Biochemist: Which surface of the target does this binder cover?

Structural biologist: Mostly the leucine-rich N-terminal helix of a DUF2314 domain-containing protein from Nitrobacteraceae, plus helices near its C-terminus and neighbouring strands and loops. Every structure and outcome here is a computer prediction, not a measurement.

Biochemist: The target sequence is MWRHLLAVALLSALSSAASAQQPGAAERDDIASVKSGDPAVTAAMQRARAELDGFLAIAGAPPPGAGRFSLKIRLPFGDDQAEYIWVNPFKRDGAGFVGVVASMPRNFSNLASGDRLAFQKKDIADWTYVIGERRKGNYTGCALLAKEPPDQYEALKKRYGLDCSD

The starting design, an 89-residue helical minibinder, is MSLEELVKKFLKEEIEEILNDEKVPESEKENFLKFIKFLKEYVKQKDPDDPDVKKAKELSENGSEKELEEFVYDFVLFTKFEYLNSRQN

In silico complex, binder last:
């Protein structure tokens, strides 16, 4: 019983993009299509970018009870690959931004948690903050969460404080 | 037992079973191995003061086998979500 639950946890969401099959010459384009990502995650990033100016205004003049302002940064490496990391805190720096890496980067030999990272507005893929008991943003986290089985969904929502009702 | 040793202990057989399962496509096995690599590095880089590191030591000394299994399951689930967030797929 426990080992089956662990196998489901280990394989769930990891396999969803790899099981699609398209015959014919379009199979090479399918690889490029997979590299462009899951449509739900893409839509979440589009929403996050569309609302980004509002988030930045709030982060720059936080209302009482607002905190934990974070940005998810897309870092390209190699062809058509990217790693996404959270930064917190961050500030404007010239025409761009500088932030402190909160995630653990794996694809960059000279970047670690706690390091300062310079980035541009176009590199921002998502954002989040907390106000009162509610988490705002993290639309990409919610899109990823929606792929999990119900018991894993509830555990992850609770652990990360996600409010995916927006 | 350390967090790293616990994770290795409880995942060893499951990793072998997944990799040897003929019903699991090779592309899924490749994605799974990428996650396992992330998990190993994630555990090695944790600060000794990390709550998960402390909990692993506490349960190793005072916990039941069931409590250890539940802890490892949760830890792996949360680490998978961290991994998925870093890749967004």
């Amino acid at each position: 019983m426990w080992r089956h639950l662990l196998a489901v946890a280990l394989l769930s969401a990891l396999s969803s993009a790899a099981s699609a099959q398209q015959p014919g010459a379009a199979e090479r384009d399918d690889i490029a299509s997979v590299k462009s990502g899951d449509p739900a995650v893409t839509a979440a990033m589009q929403r996050a970018r569309a609302e980004l100016d509002g988030f930045l205004a709030i982060a720059g003049a936080p209302p009482p009870g607002a905190g934990r302002f974070s940005l998810k940064i897309r870092l390209p490496f190699g062809d058509d690959q990217a790693e996404y990391i959270w930064v917190n805190p961050f500030k404007r720096d010239g025409a761009g931004f500088v932030g402190v890496v909160a995630s653990m980067p794996r694809n960059f030999s000279n970047l670690a948690s706690g390091d300062r990272l310079a980035f541009q507005k176009k590199d921002i893929a998502d954002w989040t903050y907390v106000i009162g008991e509610r988490r705002k943003g993290n639309y990409t986290g919610c899109a990823l969460l929606a792929k999990e089985p119900p018991d894993q969904y509830e555990a992850l929502k609770k652990r990360y404080g996600l409010d995916c009702s927006d | 037992m350390s967090l790293e040793e616990l994770v290795k202990k409880f995942l060893k057989e499951e990793i072998e079973e997944i990799l040897n399962d003929e019903k699991v496509p090779e592309s899924e096995k490749e994605n799974f191995l990428k996650f396992i690599k992330f998990l190993k590095e994630y555990v090695k880089q944790k600060d000794p003061d990390d709550p998960d590191v402390k909990k692993a030591k506490e349960l190793s000394e005072n916990g039941s086998e069931k409590e250890l299994e539940e802890f490892v399951y949760d830890f792996v689930l949360f680490t998978k979500f961290e991994y998925l967030n870093s890749r967004q797929n």

Are E13K, Y42W and E70A together bad news for binding?

Structural biologist: No, the prediction is neutral. Binder residue 13 loses its salt bridge to target Arg3, Trp42 rests on target Met104 as tyrosine does, and position 70 makes no lasting contact either way. The starting design remains the running best.

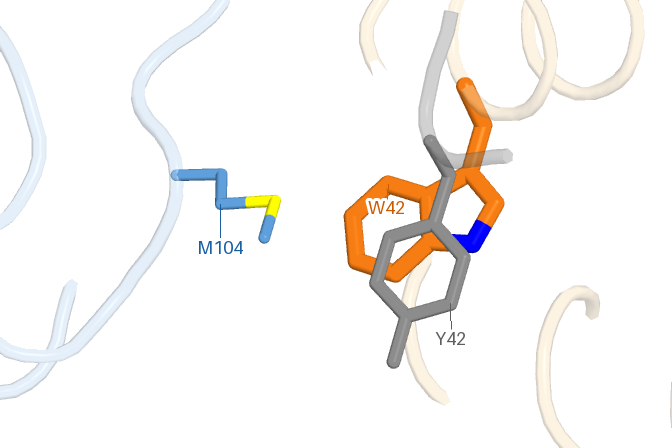
Y42W beside target Met104, with the old side chain gray, the new one orange and target residues blue. Only one of the repeated predictions is pictured each time, with dashes for its possible hydrogen bonds; the text goes by what most predictions agree on, which may be fewer bonds.

Biochemist: Is E69F worth synthesizing for tighter binding?

Structural biologist: Probably not; predicted binding looks unchanged. In the binder's fourth helix, Phe69 keeps contact with target Trp2 and adds Leu6, but the backbone hydrogen bond to Trp2 goes, as does binder Phe10's contact there. Gains and losses may cancel.

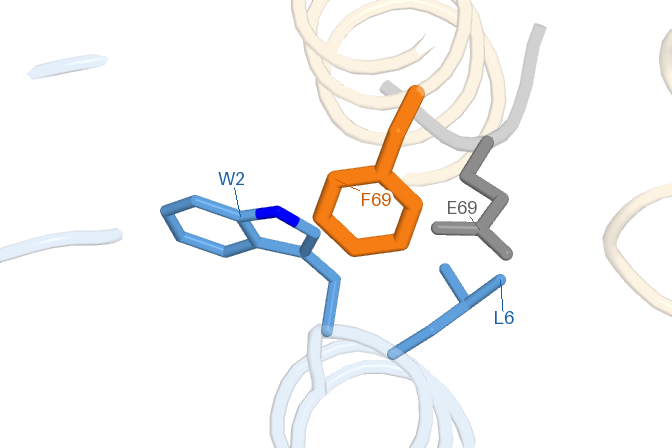
E69F with target Trp2 and Leu6.

Biochemist: Tell me what F38R, V76I and L77E do to affinity.

Structural biologist: They leave it about level in the model, though the binder shifts position. Arg38 forms a salt bridge with target Glu27 and hydrogen-bonds to the backbone of Arg106. Ile76 keeps target Leu6 but loses Leu10, while Glu77 leaves Gln152 and Leu156 for Leu6. None is kept.

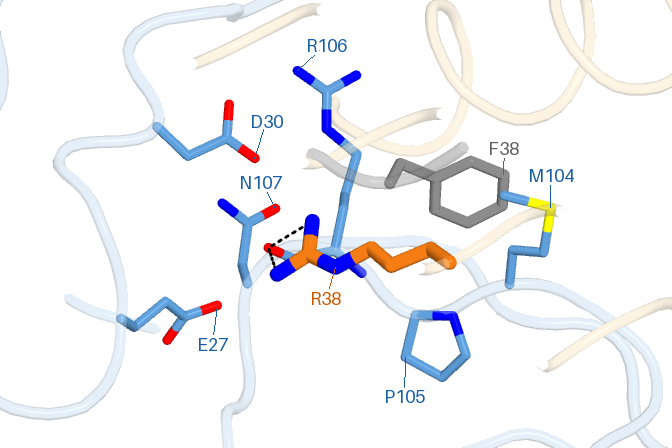
F38R with target Glu27, Asp30 and the stretch from Met104 to Asn107.

Biochemist: Do Q45L, F78E and F81V give the target a stronger partner than the running best?

Structural biologist: No, a weaker one is predicted, with no reliable placement of the binder. In the running best, Gln45 meets target Met104, Phe78 meets Leu156 and Arg159, and Phe81 nestles among Gly141, Leu145, Leu156, Tyr160 and Leu162. Valine might underfill that hydrophobic site, but this round cannot separate the changes.

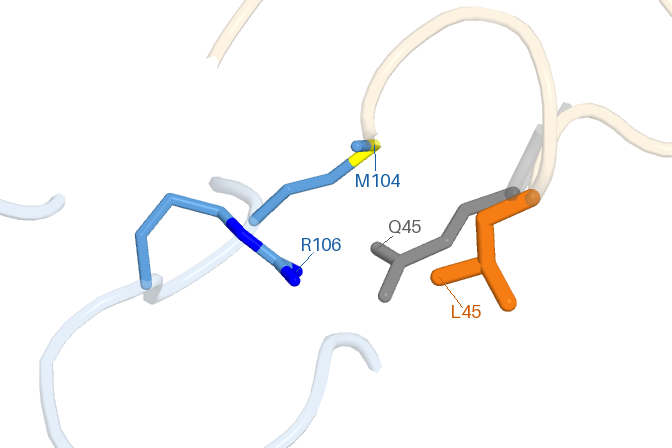
Q45L overlaid on the earlier design's pose, with target Met104 and Arg106.

Biochemist: Does K34D spell trouble for binding?

Structural biologist: No, good news: predicted binding rises sharply. Lys34, in the binder's second helix, has no stable partner, whereas Asp34 forms a salt bridge with target Arg106. Replacing a positive charge with a negative one near that arginine probably explains the gain. This becomes the running best.

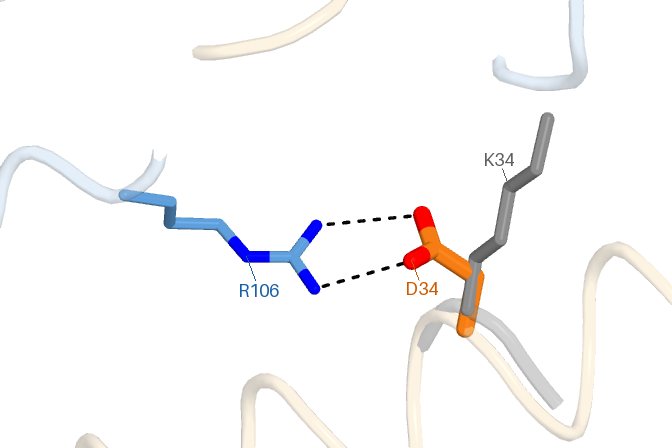
K34D with target Arg106.

Biochemist: Would a variant with N85Q, R87K and Q88N be worth making?

Structural biologist: Yes, likely worth it; it is predicted to bind better. At the binder's C-terminal end, the longer Gln85 hydrogen-bonds to target Trp86 and Asn138, and now holds Lys72 through a backbone bond. Asn88 keeps Lys72 and Tyr84 but gives up Val41 and Thr140. Lys87 sits near target Arg106, a like charge. Gln85's reach may help, though no change can take sole credit. All three join Asp34 in the running best.

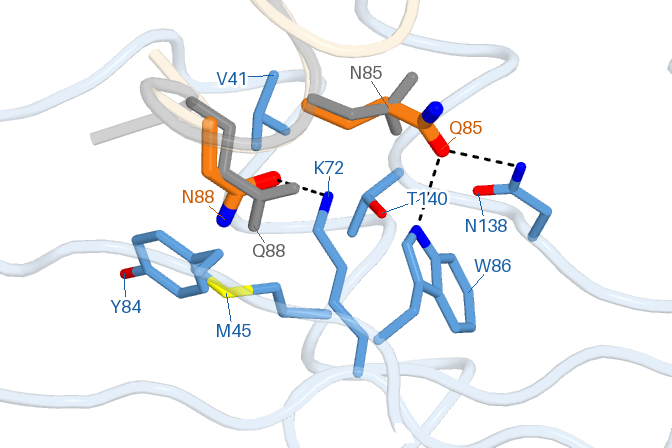
Q88N and N85Q with target residues including Lys72, Tyr84, Trp86 and Asn138.

Biochemist: What does E13Q do to affinity?

Structural biologist: It leaves computed affinity about the same. In the binder's first helix, the salt bridge to target Arg3 becomes a hydrogen bond. Together with the earlier lysine, that suggests the negative charge is dispensable.

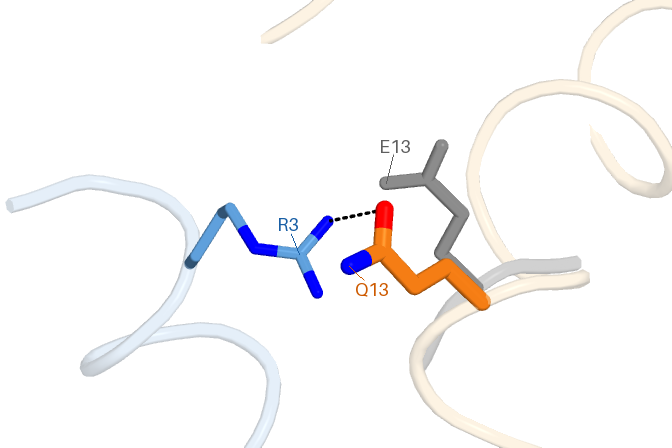
E13Q with target Arg3.

Biochemist: Could you check whether E14Q, E28I and K37E make a stronger partner?

Structural biologist: An equivalent one, by prediction. Gln14 leaves target Arg3, keeps Leu6 and picks up Ala7 and Leu10. Ile28 lies against target Ser15 as glutamate does. Glu37, like the lysine, only grazes Arg106, so an acid near that arginine may need the right placement to help.

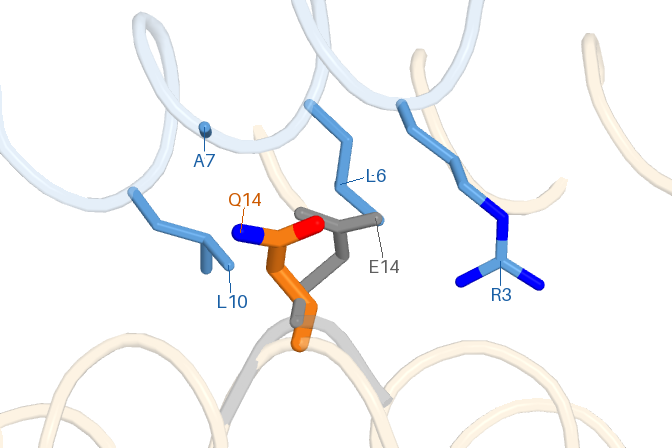
E14Q with target Arg3, Leu6, Ala7 and Leu10.

Biochemist: Are F38W, F78I and N88H bad news?

Structural biologist: Yes, predicted binding suffers badly. Trp38 keeps target Met104 and Arg106, Ile78 adds Arg159 to Tyr160, and His88 spreads onto Val41, Met45 and Thr140. Meanwhile, binder Gln85 loses its bond to target Trp86, and binder Asn31 its bond to Leu14's backbone. Those losses may matter, but the contacts don't clearly explain so large a drop.

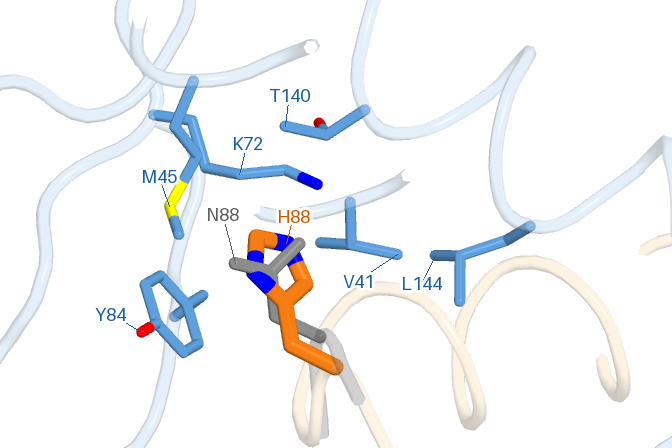
N88H with target residues including Val41, Met45, Lys72, Tyr84 and Thr140.

Biochemist: Should I synthesize E14A with F35L and L84T?

Structural biologist: No, it is expected to bind much worse. Ala14 loses target Arg3, Leu35 keeps Leu10 but loses Leu14, and Thr84 moves from Ala13 to Leu144. Binder Leu11 and Ile18 also lose target Leu6 and Leu10, respectively. Together, the smaller side chains seem to loosen the hold on the target's N-terminal helix.

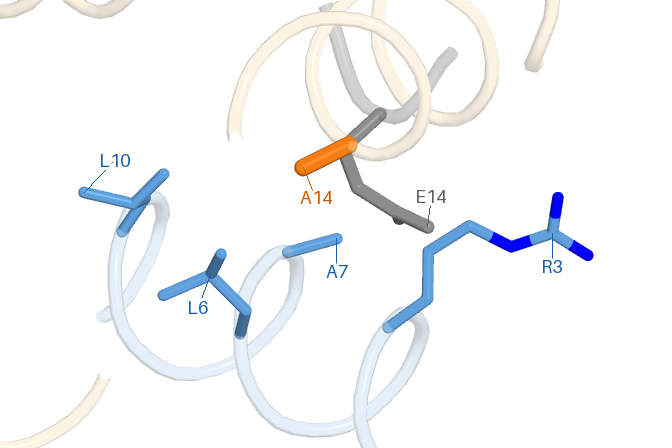
E14A with target Arg3, Leu6, Ala7 and Leu10.

Biochemist: Tell me what F78E alone does to affinity.

Structural biologist: Essentially nothing, the model says. Glu78 keeps target Tyr160 and adds a salt bridge to Arg159, perhaps making up for the lost ring. That points to F81V or Q45L in round four, although the background design differs.

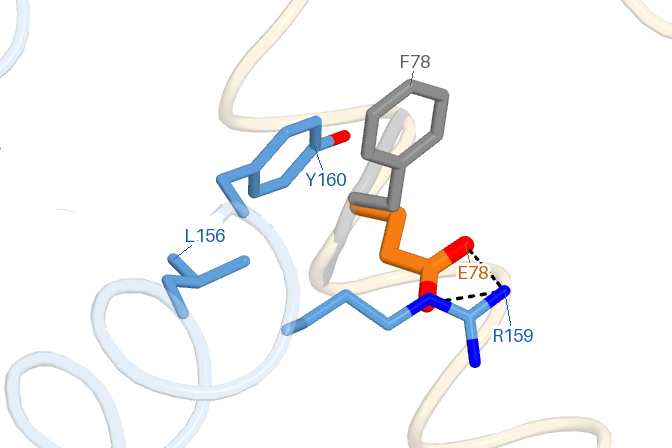
F78E with target Leu156, Arg159 and Tyr160.

Biochemist: Do D34N, F35D and Y42F give the target a stronger partner?

Structural biologist: No, a far weaker one is predicted. Neutral Asn34 loses the salt bridge to target Arg106, Asp35 abandons Leu10 and Leu14, and Phe42 hardly reaches Met104. Both the lost ion pair and an acid beside leucines are plausible causes.

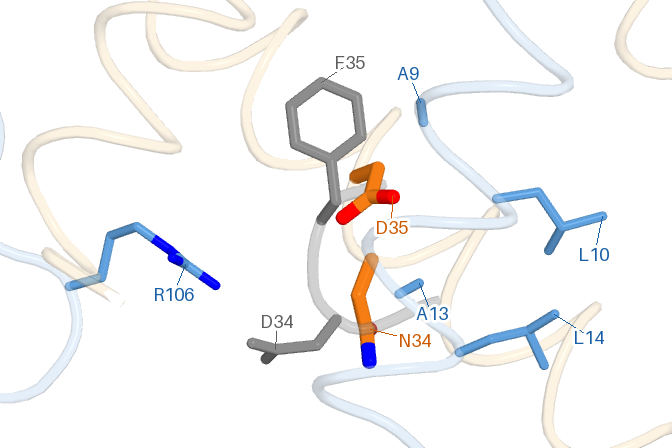
F35D and D34N with target residues including Leu10, Leu14 and Arg106.

Biochemist: Is combining I18L, Y73R and F81D bad for binding?

Structural biologist: Yes, predicted binding falls steeply, and the model finds no convincing arrangement. In the running best, Ile18 touches target Leu10 and Leu11, Tyr73 covers Trp2, Leu5 and Leu6 while hydrogen-bonding to Asp151, and Phe81 meets Gly141, Leu145 and Leu156. Swapping both rings for charges probably suits these greasy surfaces poorly.

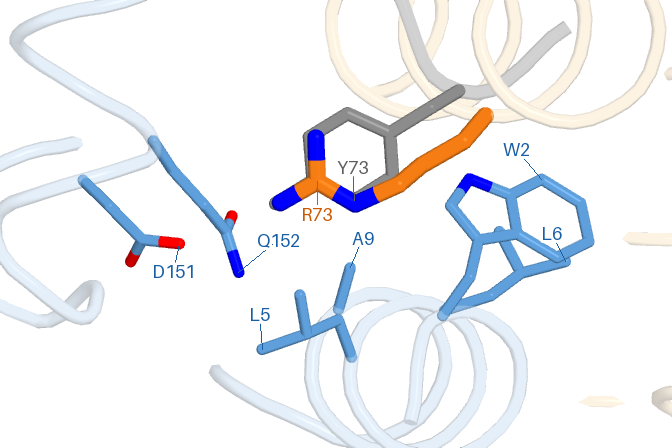
Y73R overlaid on the earlier design's pose, with target residues including Trp2, Leu5, Leu6 and Asp151.

Biochemist: Is K80R worth making for tighter binding?

Structural biologist: Probably not; modelled binding holds steady. Arg80, in the fourth helix, trades hydrogen bonds with target Ala9 and Ser12 for one to Ala13's backbone. It keeps the salt bridge to Glu148, which may be why either base serves.

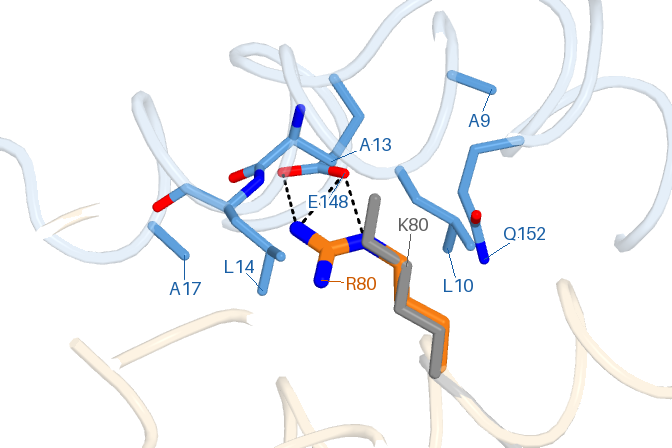
K80R with target residues including Ala9, Leu10, Ala13 and Glu148.

Biochemist: How does L77I affect affinity?

Structural biologist: It leaves predicted affinity much the same. Ile77 keeps target Gln152 and adds Leu156, a conservative swap with no evident benefit.

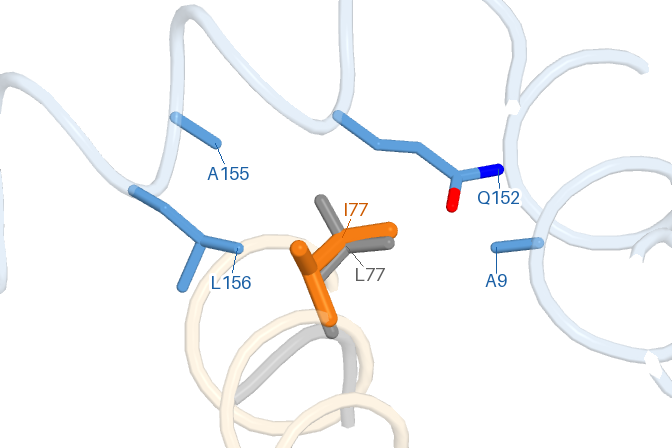
L77I with target Ala9, Gln152, Ala155 and Leu156.

Biochemist: Would F35W, K80F and L84V make a stronger partner than the running best?

Structural biologist: No, a much weaker one in the prediction. Phe80 touches target Leu10, Ala13 and Leu14, but its side chain can neither pair with Glu148 nor replace lysine's hydrogen bonds. Trp35 loses target Leu14, and Val84 exchanges Ala13 for Leu144. The lost polar contacts may contribute, though positions 35 and 84 also change together in round ten.

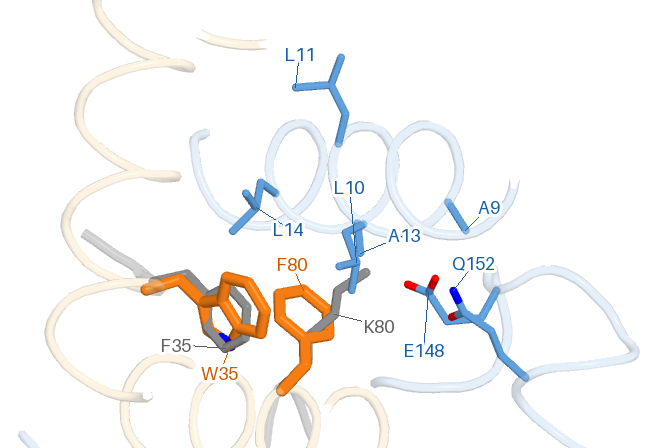
K80F and F35W with target residues including Leu10, Ala13, Leu14 and Glu148.

Biochemist: Are K37S, D74L and N88P bad news for binding?

Structural biologist: No, the computed effect is neutral. Ser37 gains a hydrogen bond to target Arg106, and Leu74 brushes Ala155 instead of Arg159. Pro88 loses the bond to target Lys72, and binder Gln85 its bond to Asn138. These may offset the gain.

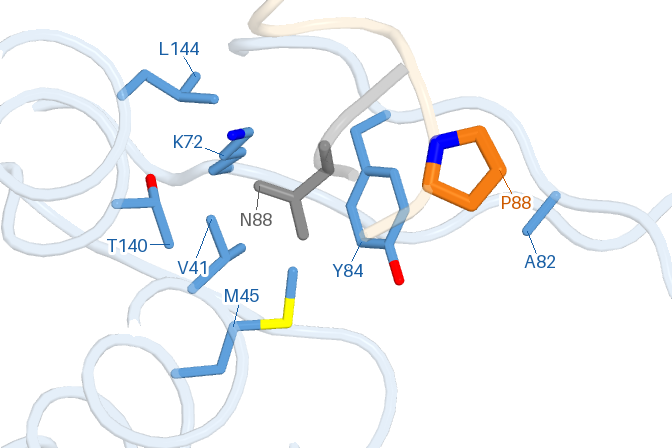
N88P with target residues including Lys72, Ala82 and Tyr84.

Biochemist: Which design comes out best overall?

Structural biologist: The one from round six, carrying K34D, N85Q, R87K and Q88N. It is predicted to bind far better than the start, with a confidently modelled interface.

Its sequence is MSLEELVKKFLKEEIEEILNDEKVPESEKENFLDFIKFLKEYVKQKDPDDPDVKKAKELSENGSEKELEEFVYDFVLFTKFEYLQSKNN

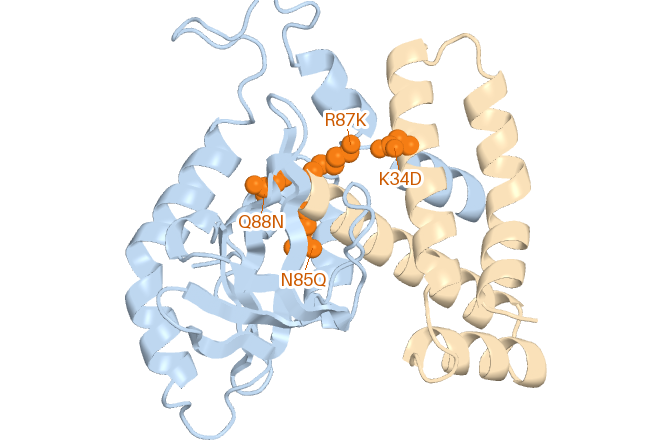
The whole final complex, with the target pale blue, the binder pale orange and side chains that differ from the start as orange spheres.

Biochemist: So what does this target want from a binder?

Structural biologist: The predictions most clearly favor an acid at binder position 34, facing target Arg106. They also favor keeping a hydrophobic face, including Ile18, Phe35, Tyr73 and Leu84, against the target's N-terminal helix, and Phe81 against target Leu145 and Leu156. Position 80 appears to want a base for target Glu148. The binder's tail does well with Gln85, Lys87 and Asn88 as a set, the two amides hydrogen-bonding to the target's strands. Positions 13, 69, 77 and 78 tolerate the single changes tried.

The predictions argue against charges at 35, 73 or 81, a small residue at 81, reshaping 35 and 84 together, and removing the charge at 80, though all of that evidence comes from combined changes. Extra contacts alone do not reliably improve predicted binding.